The starting design was an antibody Fv directed against the transcription antitermination protein NusB from Gammaproteobacteria, and it sat on a largely helical surface of the target. All structures and binding effects described here were computed, and they remain estimates until confirmed by experiment.

Target sequence: MNASNGLNPAARRKARRFALQGLYEWQLSGNPPWEIEARYRVENAMHKVDLDYFHDLLHGVPPESDALDALFTPHLDRDFAALDPVELATLRIGTFELKHRVDVPMRVVINEGIELAKTFGASESHKYINSILDQLARTLRPHELS

Starting Fv: VH: EVQLVESGGGLIQPGGSLRLSCAASGFTLSDYFMSWVRQAPGKGLEWVSVILGSGYTNYADSVKGRFTISRDNSKNTLYLQMSSLRAEDTAVYYCARSERVAFAYWGQGTMVTVSS VL: DIQMTQSPFTLSASVGDRVTITCRASQSIIILLNWYQQKPGKAPKLLIYAADKLQSGVPSRFSGSESGTDFTLTISSLQPEDFATYYCQQDLRYPYTFGQGTKVEIK

Predicted structure:
Amino acid sequence: MNASNGLNPAARRKARRFALQGLYEWQLSGNPPWEIEARYRVENAMHKVDLDYFHDLLHGVPPESDALDALFTPHLDRDFAALDPVELATLRIGTFELKHRVDVPMRVVINEGIELAKTFGASESHKYINSILDQLARTLRPHELS
Amino acid sequence: EVQLVESGGGLIQPGGSLRLSCAASGFTLSDYFMSWVRQAPGKGLEWVSVILGSGYTNYADSVKGRFTISRDNSKNTLYLQMSSLRAEDTAVYYCARSERVAFAYWGQGTMVTVSS
Amino acid sequence: DIQMTQSPFTLSASVGDRVTITCRASQSIIILLNWYQQKPGKAPKLLIYAADKLQSGVPSRFSGSESGTDFTLTISSLQPEDFATYYCQQDLRYPYTFGQGTKVEIK
């Protein structure tokens, strides 16, 4: 279902939520993105999901994950190996969006990362995600700083 | 084996239009980020445009509003529609596939000359 | 935009020489720096990605390193097929930008 005015933030938010779950699965199992997407489309009601955006995140993050990790790792307060898998997937999504989806304002990327962490992460994960993505946005979106 | 073959270059007058094609084989275009990169004679490389697996696009400021990157998945072919061409658009145009964070595969290029 | 400044523009060397080419980014690009080789009339060829990772099929005499915003391509023992122009490229953020090139010539 497409919104009459083009962008559908609710459909994109759903896309991020499914992408987080798909990337969490990929991180733990190594199941390929095409298999995860095919199964998700069978197992879930996805007619209100921005499927192109879901595809972009689920398929775009894994091949680039080493580079995405290198971008946010300098801002971590702990060893990379100590990251919770939900936090890892959230950071990978946010970093991918900051780098590649210039149509999405950095404040939206950061806010949506916080919401993913609130929905799926531990009680304080959203504060940690906010700190990391805010610092990273200074490097990836210098023209959006005000 | 991965192959990228550009075509559609030629001589065109300023203000004219031209469509470049890049036929891909050995892989599915929509699974990768695809770019156009150009090189003016005797000059360095300049990134022109990218299309992501989702179909999201981005452009260099020098071509924004004049060039359109697109693809036809049924033909596994990437396109660059160029309009309002200028002398400074004269270059060899390469299509390139991103592997990770780099352009790992390139076509051989097609020459576009914009001259009166 | 992130400017990439290569040094030197031209380098004369003999077979067997150790060759070093530098590239400086106008701002931090972390490790998102790639190196390409281009021979006359040919497409560029990826040598190094992510500052120091060797692309498959590229000889081990090529290596990359970084220190802050300074990036280095090293050829440990120059071979006849290595006479070419070398470009660095950042892919931190759009627009992606290349250095102006370093031509390596026979001495």
């Amino acid at each position: 279902m497409n919104a009459s005015n083009g962008l559908n933030p609710a459909a994109r938010r759903k896309a991020r939520r499914f992408a987080l779950q798909g990337l969490y699965e990929w991180q733990l199992s190594g199941n390929p993105p095409w298999e995860i997407e095919a199964r998700y489309r069978v197992e879930n009601a996805m007619h209100k999901v921005d499927l192109d955006y879901f595809h972009d995140l689920l398929h775009g993050v894994p091949p680039e994950s080493d580079a995405l990790d290198a971008l946010f790792t300098p801002h971590l307060d702990r060893d990379f190996a100590a990251l919770d898998p939900v936090e890892l997937a959230t950071l990978r999504i946010g970093t991918f969006e900051l780098k590649h989806r210039v149509d999405v304002p950095m404040r939206v990327v950061i806010n949506e990362g916080i919401e993913l962490a609130k929905t799926f992460g531990a009680s304080e994960s959203h504060k940690y995600i906010n700190s990391i993505l805010d610092q990273l946005a200074r490097t990836l979106r210098p023209h959006e700083l005000s | 084996e991965v192959q990228l073959v550009e075509s559609g270059g030629g001589l065109i007058q300023p203000g004219g239009s031209l469509r470049l094609s890049c036929a891909a084989s050995g892989f599915t275009l929509s699974d990768y980020f695809m770019s156009w990169v150009r090189q003016a004679p005797g000059k360095g490389l300049e990134w022109v445009s990218v299309i992501l697996g989702s179909g999201y696009t981005n452009y260099a400021d020098s071509v924004k509003g004049r060039f359109t990157i697109s693809r036809d998945n049924s033909k596994n072919t990437l396109y660059l529609q160029m309009s309002s061409l200028r002398a400074e658009d004269t270059a060899v145009y390469y299509c390139a596939r991103s592997e990770r964070v780099a352009f790992a595969y390139w076509g051989q290029g097609t020459m576009v000359t914009v001259s009166s | 935009d992130i400017q990439m400044t290569q040094s030197p523009f031209t380098l004369s060397a003999s077979v067997g020489d150790r060759v070093t080419i530098t590239c400086r980014a106008s701002q931090s690009i972390i490790i998102l720096l790639n190196w390409y080789q281009q021979k006359p009339g040919k497409a560029p060829k990826l040598l190094i990605y992510a500052a120091d990772k060797l692309q498959s099929g590229v000889p081990s005499r090529f290596s990359g390193s970084e220190s802050g915003t300074d990036f280095t391509l090293t050829i440990s023992s120059l071979q006849p097929e290595d006479f070419a122009t070398y470009y660095c490229q950042q892919d931190l953020r759009y627009p992606y930008t290349f250095g102006q090139g370093t031509k390596v010539e026979i001495k």

Heavy- and light-chain residues carry the prefixes H: and L:, and residues without a prefix belong to NusB. Numbering is sequential along each chain and follows no antibody scheme.

In the heavy chain, H:Phe33 of CDR-H1 rested against Phe96 and His100. Within CDR-H2, H:Leu52 contacted Asp56, H:Ser54 lay against Asp52 and Asp56 and hydrogen-bonded to the latter, and H:Tyr56 met the loop residues Arg101 and Asp103. H:Val101 of CDR-H3 lay on Glu64 and Ala67. In CDR-L1, L:Ile30 and L:Leu32 covered Leu71, and L:Ile31 touched Ala70. In CDR-L3, L:Asp91 formed a backbone hydrogen bond with Lys99, and L:Leu92 contacted Leu140. L:Arg93 lay across Leu140 and Pro142 and bonded to the Thr139 backbone, while L:Tyr94 both leaned on His100 and hydrogen-bonded to it.

Each variant was built from and compared with the template, meaning the best design up to that point.

The first variant combined L:p.Leu92Phe with L:p.Tyr94Leu and scored far below the template. It could not be placed reliably on NusB. Phenylalanine added bulk where leucine had met Leu140, and leucine at L:94 lacked both the ring and the hydrogen-bonding group that tyrosine had offered His100. Either change could have been responsible.

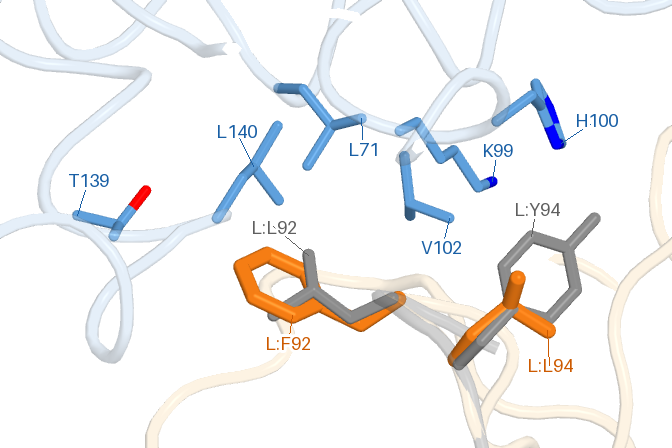
L:p.Leu92Phe and L:p.Tyr94Leu are shown near Leu71, Lys99, His100 and Leu140, with old side chains in gray, new ones in orange and target residues in blue. In every panel, a dashed line is a polar contact in that particular model; the text follows the consensus of the predictions, so the two can differ.

H:p.Leu52Ala together with L:p.Arg93Lys also scored far below the template, and no dependable binding mode emerged. Alanine was probably too short to reach Asp56 as leucine had. Lysine kept the positive charge but not the guanidinium group of the arginine that had engaged Thr139, Leu140 and Pro142. The two effects could not be separated.

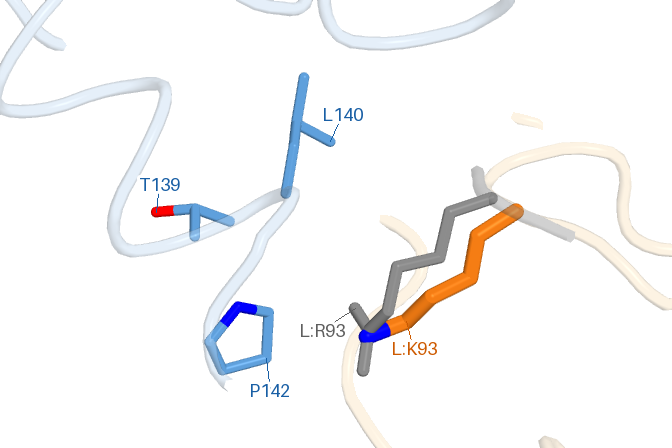
L:p.Arg93Lys is shown with Thr139, Leu140 and Pro142.

With L:p.Leu92Met and L:p.Tyr94Glu, the design scored below the template. The flexible methionine retained Leu140 and also reached Leu71, but glutamate made no lasting contact with the target. Loss of the tyrosine's packing and hydrogen bond at His100 was the likelier cause, although neither mutation was tested alone.

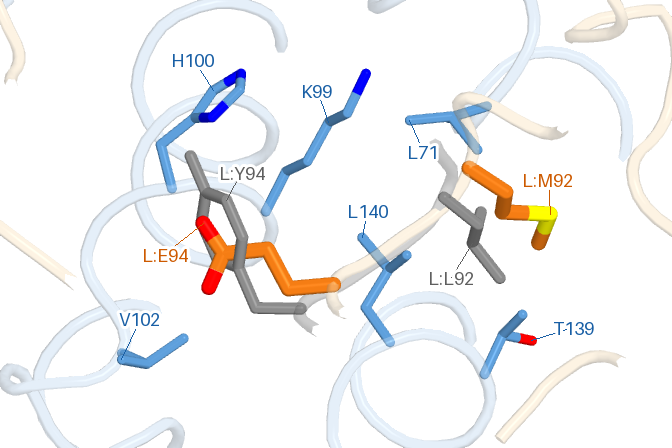
L:p.Leu92Met and L:p.Tyr94Glu are shown with Leu71, His100, Leu140 and neighboring target residues.

A variant carrying L:p.Ile29Val and L:p.Asp91Leu scored far below the template. Its position on the target was uncertain. L:Ile29 had made no persistent target contact, and the bond between L:Asp91 and Lys99 had involved backbone atoms, so the contacts offered little explanation. Replacing a small acidic side chain with a larger hydrophobic one may have altered the shape of CDR-L3.

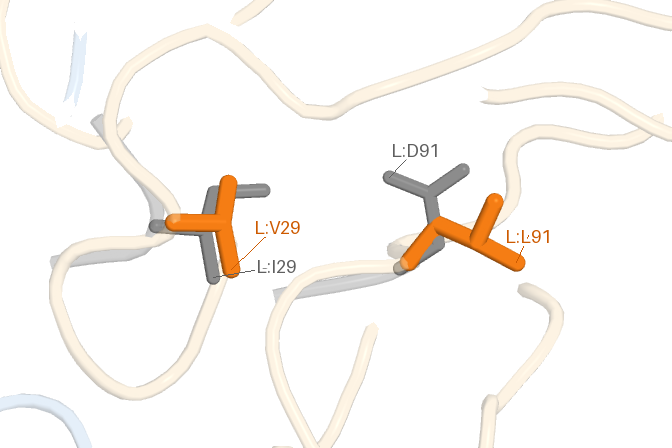
L:p.Asp91Leu and L:p.Ile29Val are laid onto the earlier design's pose, with no target residue close enough to be drawn.

The pairing of H:p.Leu52Phe with H:p.Arg100Lys scored above the template. Whereas leucine had contacted only Asp56, phenylalanine also reached His100 and Arg101, and a flat aromatic ring is well suited to lying against histidine and arginine side chains. H:Lys100 in CDR-H3 only grazed Pro63 and Glu64, as the arginine had. The broader contact at H:52 was a plausible source of the gain, but it was not isolated. Both mutations were carried into the new template.

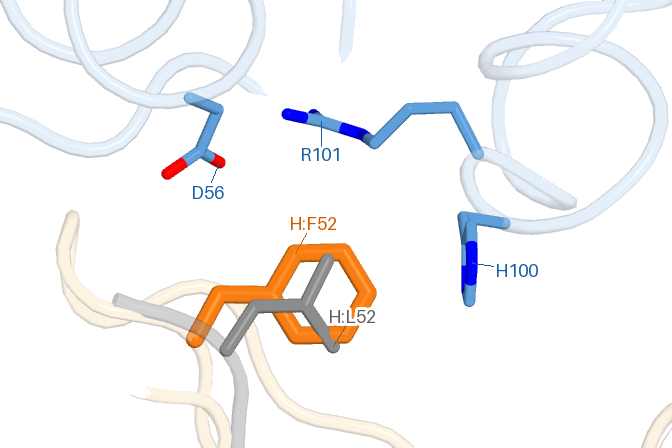
H:p.Leu52Phe is shown with Asp56, His100 and Arg101.

Introducing H:p.Phe52Pro alongside L:p.Asp91Leu gave a design that scored far below the template. The model did not settle on a complex. Proline removed the ring that had spanned Asp56, His100 and Arg101, and it would also have constrained the CDR-H2 backbone. The loss of L:Asp91, previously bonded to Lys99, may have contributed as well.

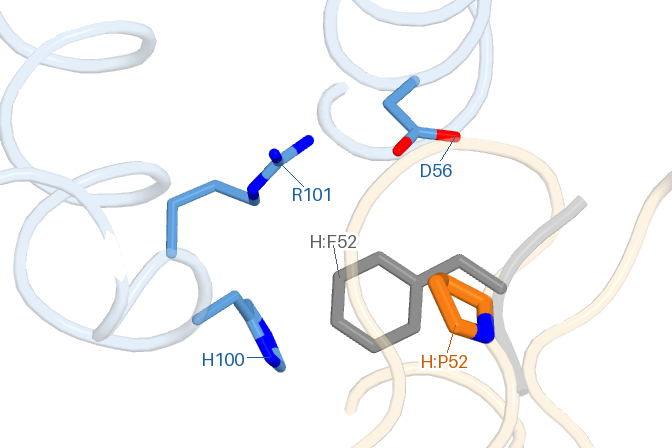
H:p.Phe52Pro is laid onto the earlier design's pose beside Asp56, His100 and Arg101.

On its own, L:p.Leu92Arg scored far below the template and left no trustworthy placement. Leucine had made a hydrophobic contact with Leu140. A long, charged side chain was presumably a poor match for that nonpolar surface, particularly with the positive Lys99 nearby.

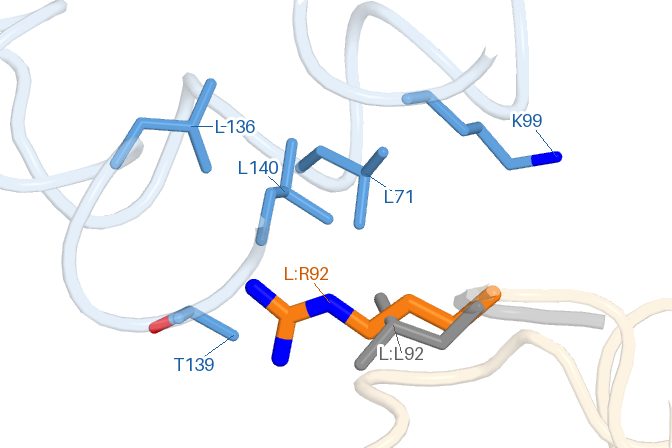
L:p.Leu92Arg is laid onto the earlier design's pose among Leu71, Lys99, Leu136, Thr139 and Leu140.

The variant with H:p.Phe52Tyr and L:p.Asp91Phe scored far below the template, again without a well-defined complex. Tyrosine added only a hydroxyl to the ring lying against Asp56, His100 and Arg101, whereas phenylalanine at L:91 was a drastic change in both size and polarity. Every variant that replaced L:Asp91 had fared this badly, which suggested a need for aspartate, although each had carried a second mutation.

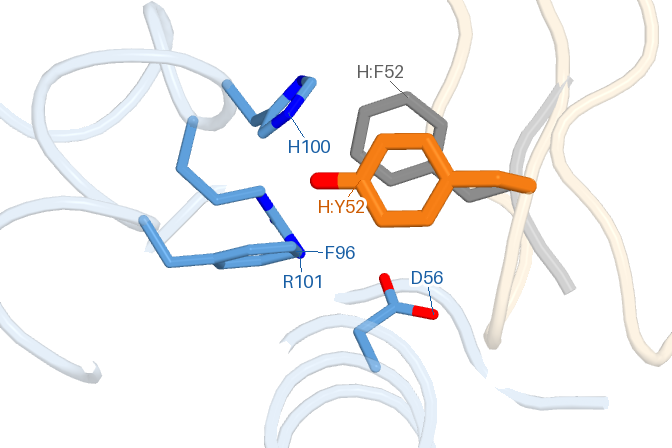
H:p.Phe52Tyr is laid onto the earlier design's pose near Asp56, Phe96, His100 and Arg101.

When H:p.Phe33Val was combined with H:p.Phe52Trp, the result scored far below the template. No reliable orientation was found. Both phenylalanines had contacted His100, and H:Phe33 had also met Phe96. Valine may have left a gap, tryptophan may have crowded the site, or both may have occurred.

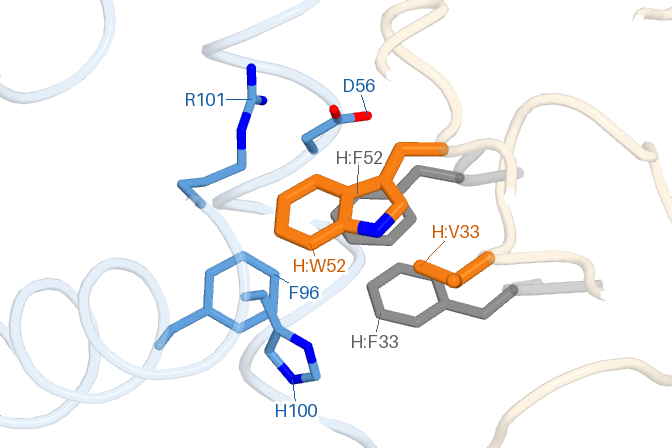
H:p.Phe52Trp and H:p.Phe33Val are shown with Asp56, Phe96, His100 and Arg101.

The adjacent CDR-H2 mutations H:p.Gly53Asn and H:p.Ser54Asn scored far below the template, and the binding mode became uncertain. H:Gly53 had only brushed His55 and Asp56, while H:Ser54 had contacted Asp52 and bonded to Asp56 through both backbone and side chain. The loop may have lain too close to the target helix to accept larger residues, or it may have needed the backbone freedom of glycine.

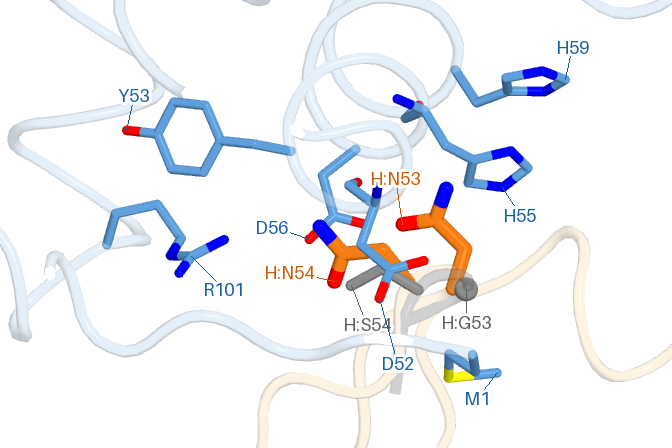
H:p.Ser54Asn and H:p.Gly53Asn are laid onto the earlier design's pose near Asp52, His55, Asp56 and surrounding target residues.

The single mutation L:p.Leu32Val scored below the template. Valine still contacted Leu71, but a hydrogen bond between L:Tyr96 and Lys99 disappeared. The shorter, beta-branched side chain may have supported the neighboring CDR-L3 less well, so that the cost appeared away from the mutated residue.

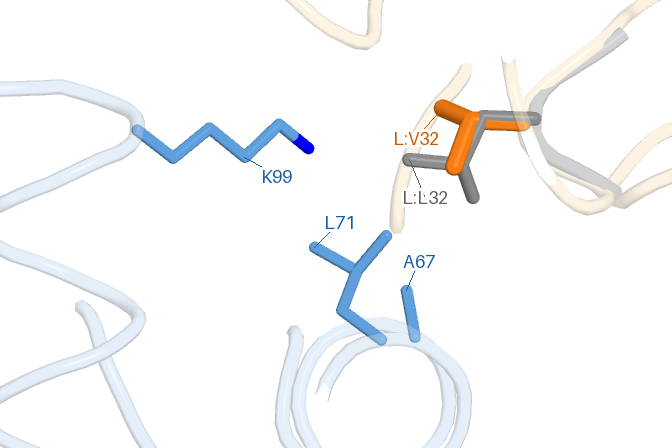
L:p.Leu32Val is shown with Ala67, Leu71 and Lys99.

L:p.Arg93Ile, also tested alone, scored above the template. Isoleucine gave up the hydrogen bond to the Thr139 backbone but kept the contacts with Leu140 and Pro142, and the adjacent L:Leu92 now reached Leu71 as well. A compact hydrophobic side chain apparently suited this nonpolar patch better than a flexible charged one, enough to outweigh the lost bond. This variant became the template.

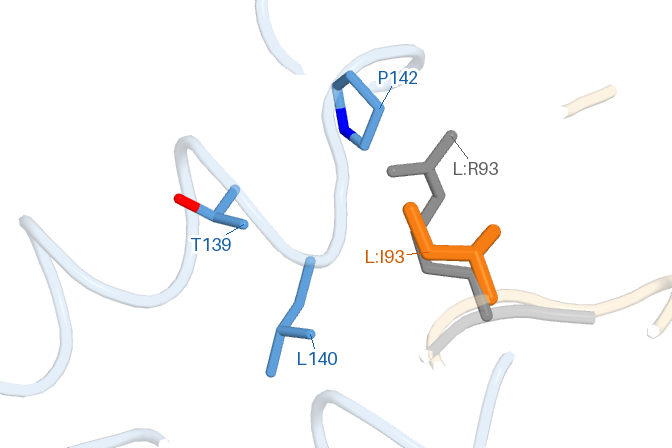
L:p.Arg93Ile is shown with Thr139, Leu140 and Pro142.

A design bearing H:p.Ser54Ala and L:p.Ile30Thr scored above the template. Alanine kept the contact with Asp52 and the backbone hydrogen bond to Asp56, but lost the serine's side-chain bond and packing with Asp56. Threonine stayed on Leu71 but no longer reached Thr139 as isoleucine had in the template, and L:Leu32 lost a contact with Lys99. These losses did not explain the improvement, and neither mutation could be credited individually. Both were retained in the template.

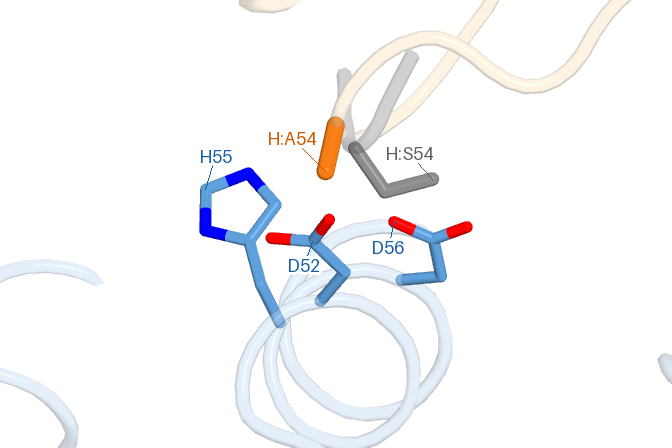
H:p.Ser54Ala is shown with Asp52, His55 and Asp56.

Tested by itself, L:p.Leu92Phe scored below the template. Phenylalanine contacted Leu71 and Leu140 just as leucine had, but the surrounding interface shifted. H:Phe52 gained a contact with Arg101, H:Tyr56 a hydrogen bond to Arg101, and L:Leu32 a contact with Ala67. Meanwhile, H:Tyr56 lost both its packing and its hydrogen bond with Asp103, and L:Thr30 left Leu71. The larger ring seemed to fit only by displacing the Fv.

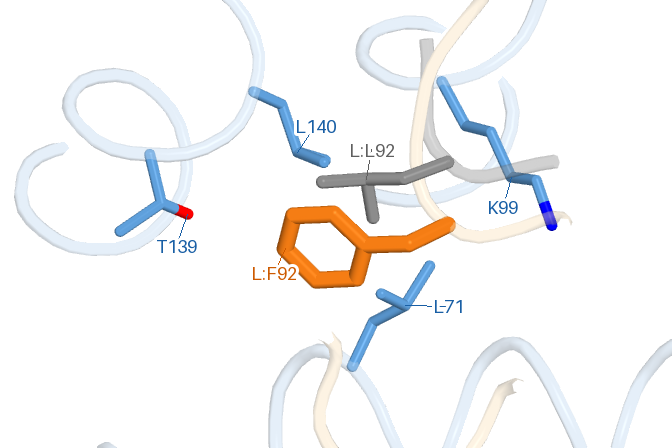
L:p.Leu92Phe is shown with Leu71, Lys99, Thr139 and Leu140.

The combination of L:p.Leu92Ile and L:p.Tyr94Phe scored far below the template. Although both changes were conservative, no credible complex was obtained. Isoleucine moved the branch point of the side chain that had bridged Leu71 and Leu140, and phenylalanine lacked the hydroxyl with which tyrosine could bond to His100. Their separate contributions remained unresolved.

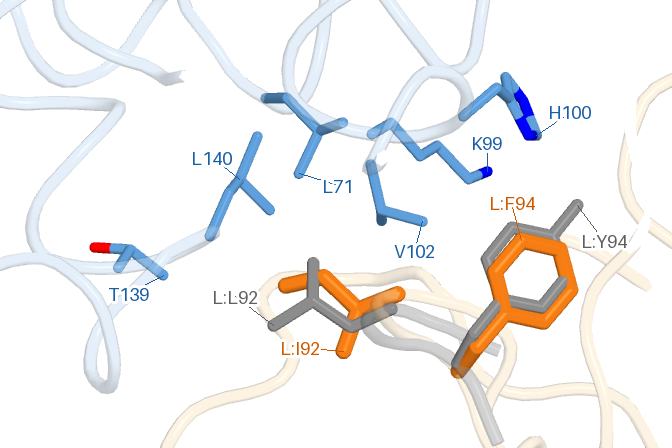
L:p.Leu92Ile and L:p.Tyr94Phe are shown with Leu71, His100, Leu140 and nearby target residues.

The best design overall carried H:p.Leu52Phe, H:p.Ser54Ala, H:p.Arg100Lys, L:p.Ile30Thr and L:p.Arg93Ile. It scored far above the starting Fv, and its interface was predicted with confidence.

Final Fv: VH: EVQLVESGGGLIQPGGSLRLSCAASGFTLSDYFMSWVRQAPGKGLEWVSVIFGAGYTNYADSVKGRFTISRDNSKNTLYLQMSSLRAEDTAVYYCARSEKVAFAYWGQGTMVTVSS VL: DIQMTQSPFTLSASVGDRVTITCRASQSITILLNWYQQKPGKAPKLLIYAADKLQSGVPSRFSGSESGTDFTLTISSLQPEDFATYYCQQDLIYPYTFGQGTKVEIK

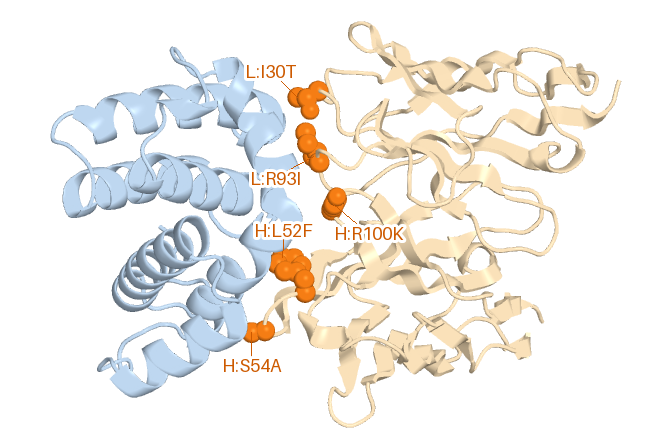
The whole final complex is shown with NusB in pale blue, the Fv in pale orange and the side chains that differ from the start as orange spheres.

Taken together, the predictions favored aromatic residues around His100: phenylalanine at H:33, which also met Phe96, phenylalanine at H:52, and a hydrogen-bonding tyrosine at L:94. On the nonpolar surface formed by Leu71, Leu140 and Pro142, they favored medium-sized aliphatic side chains, namely leucine at L:32 and L:92 and isoleucine at L:93, with threonine accommodated at L:30. The best design also held Lys99 through L:Asp91 and L:Tyr96, Arg101 and Asp103 through H:Tyr56, and Ala67 through H:Val101. Small residues at H:53 and H:54 appeared to suit the helix bearing Asp52 and Asp56, where the backbone hydrogen bond persisted and the serine hydroxyl was dispensable.

The clearest changes to avoid, according to the predictions, were arginine or phenylalanine at L:92 and the shorter valine at L:32, each of which was tested alone. Evidence from paired mutations, and therefore less certain, also argued against replacing L:Asp91, L:Tyr94 or H:Phe33, enlarging H:53 and H:54, or placing alanine, proline, tyrosine or tryptophan at H:52.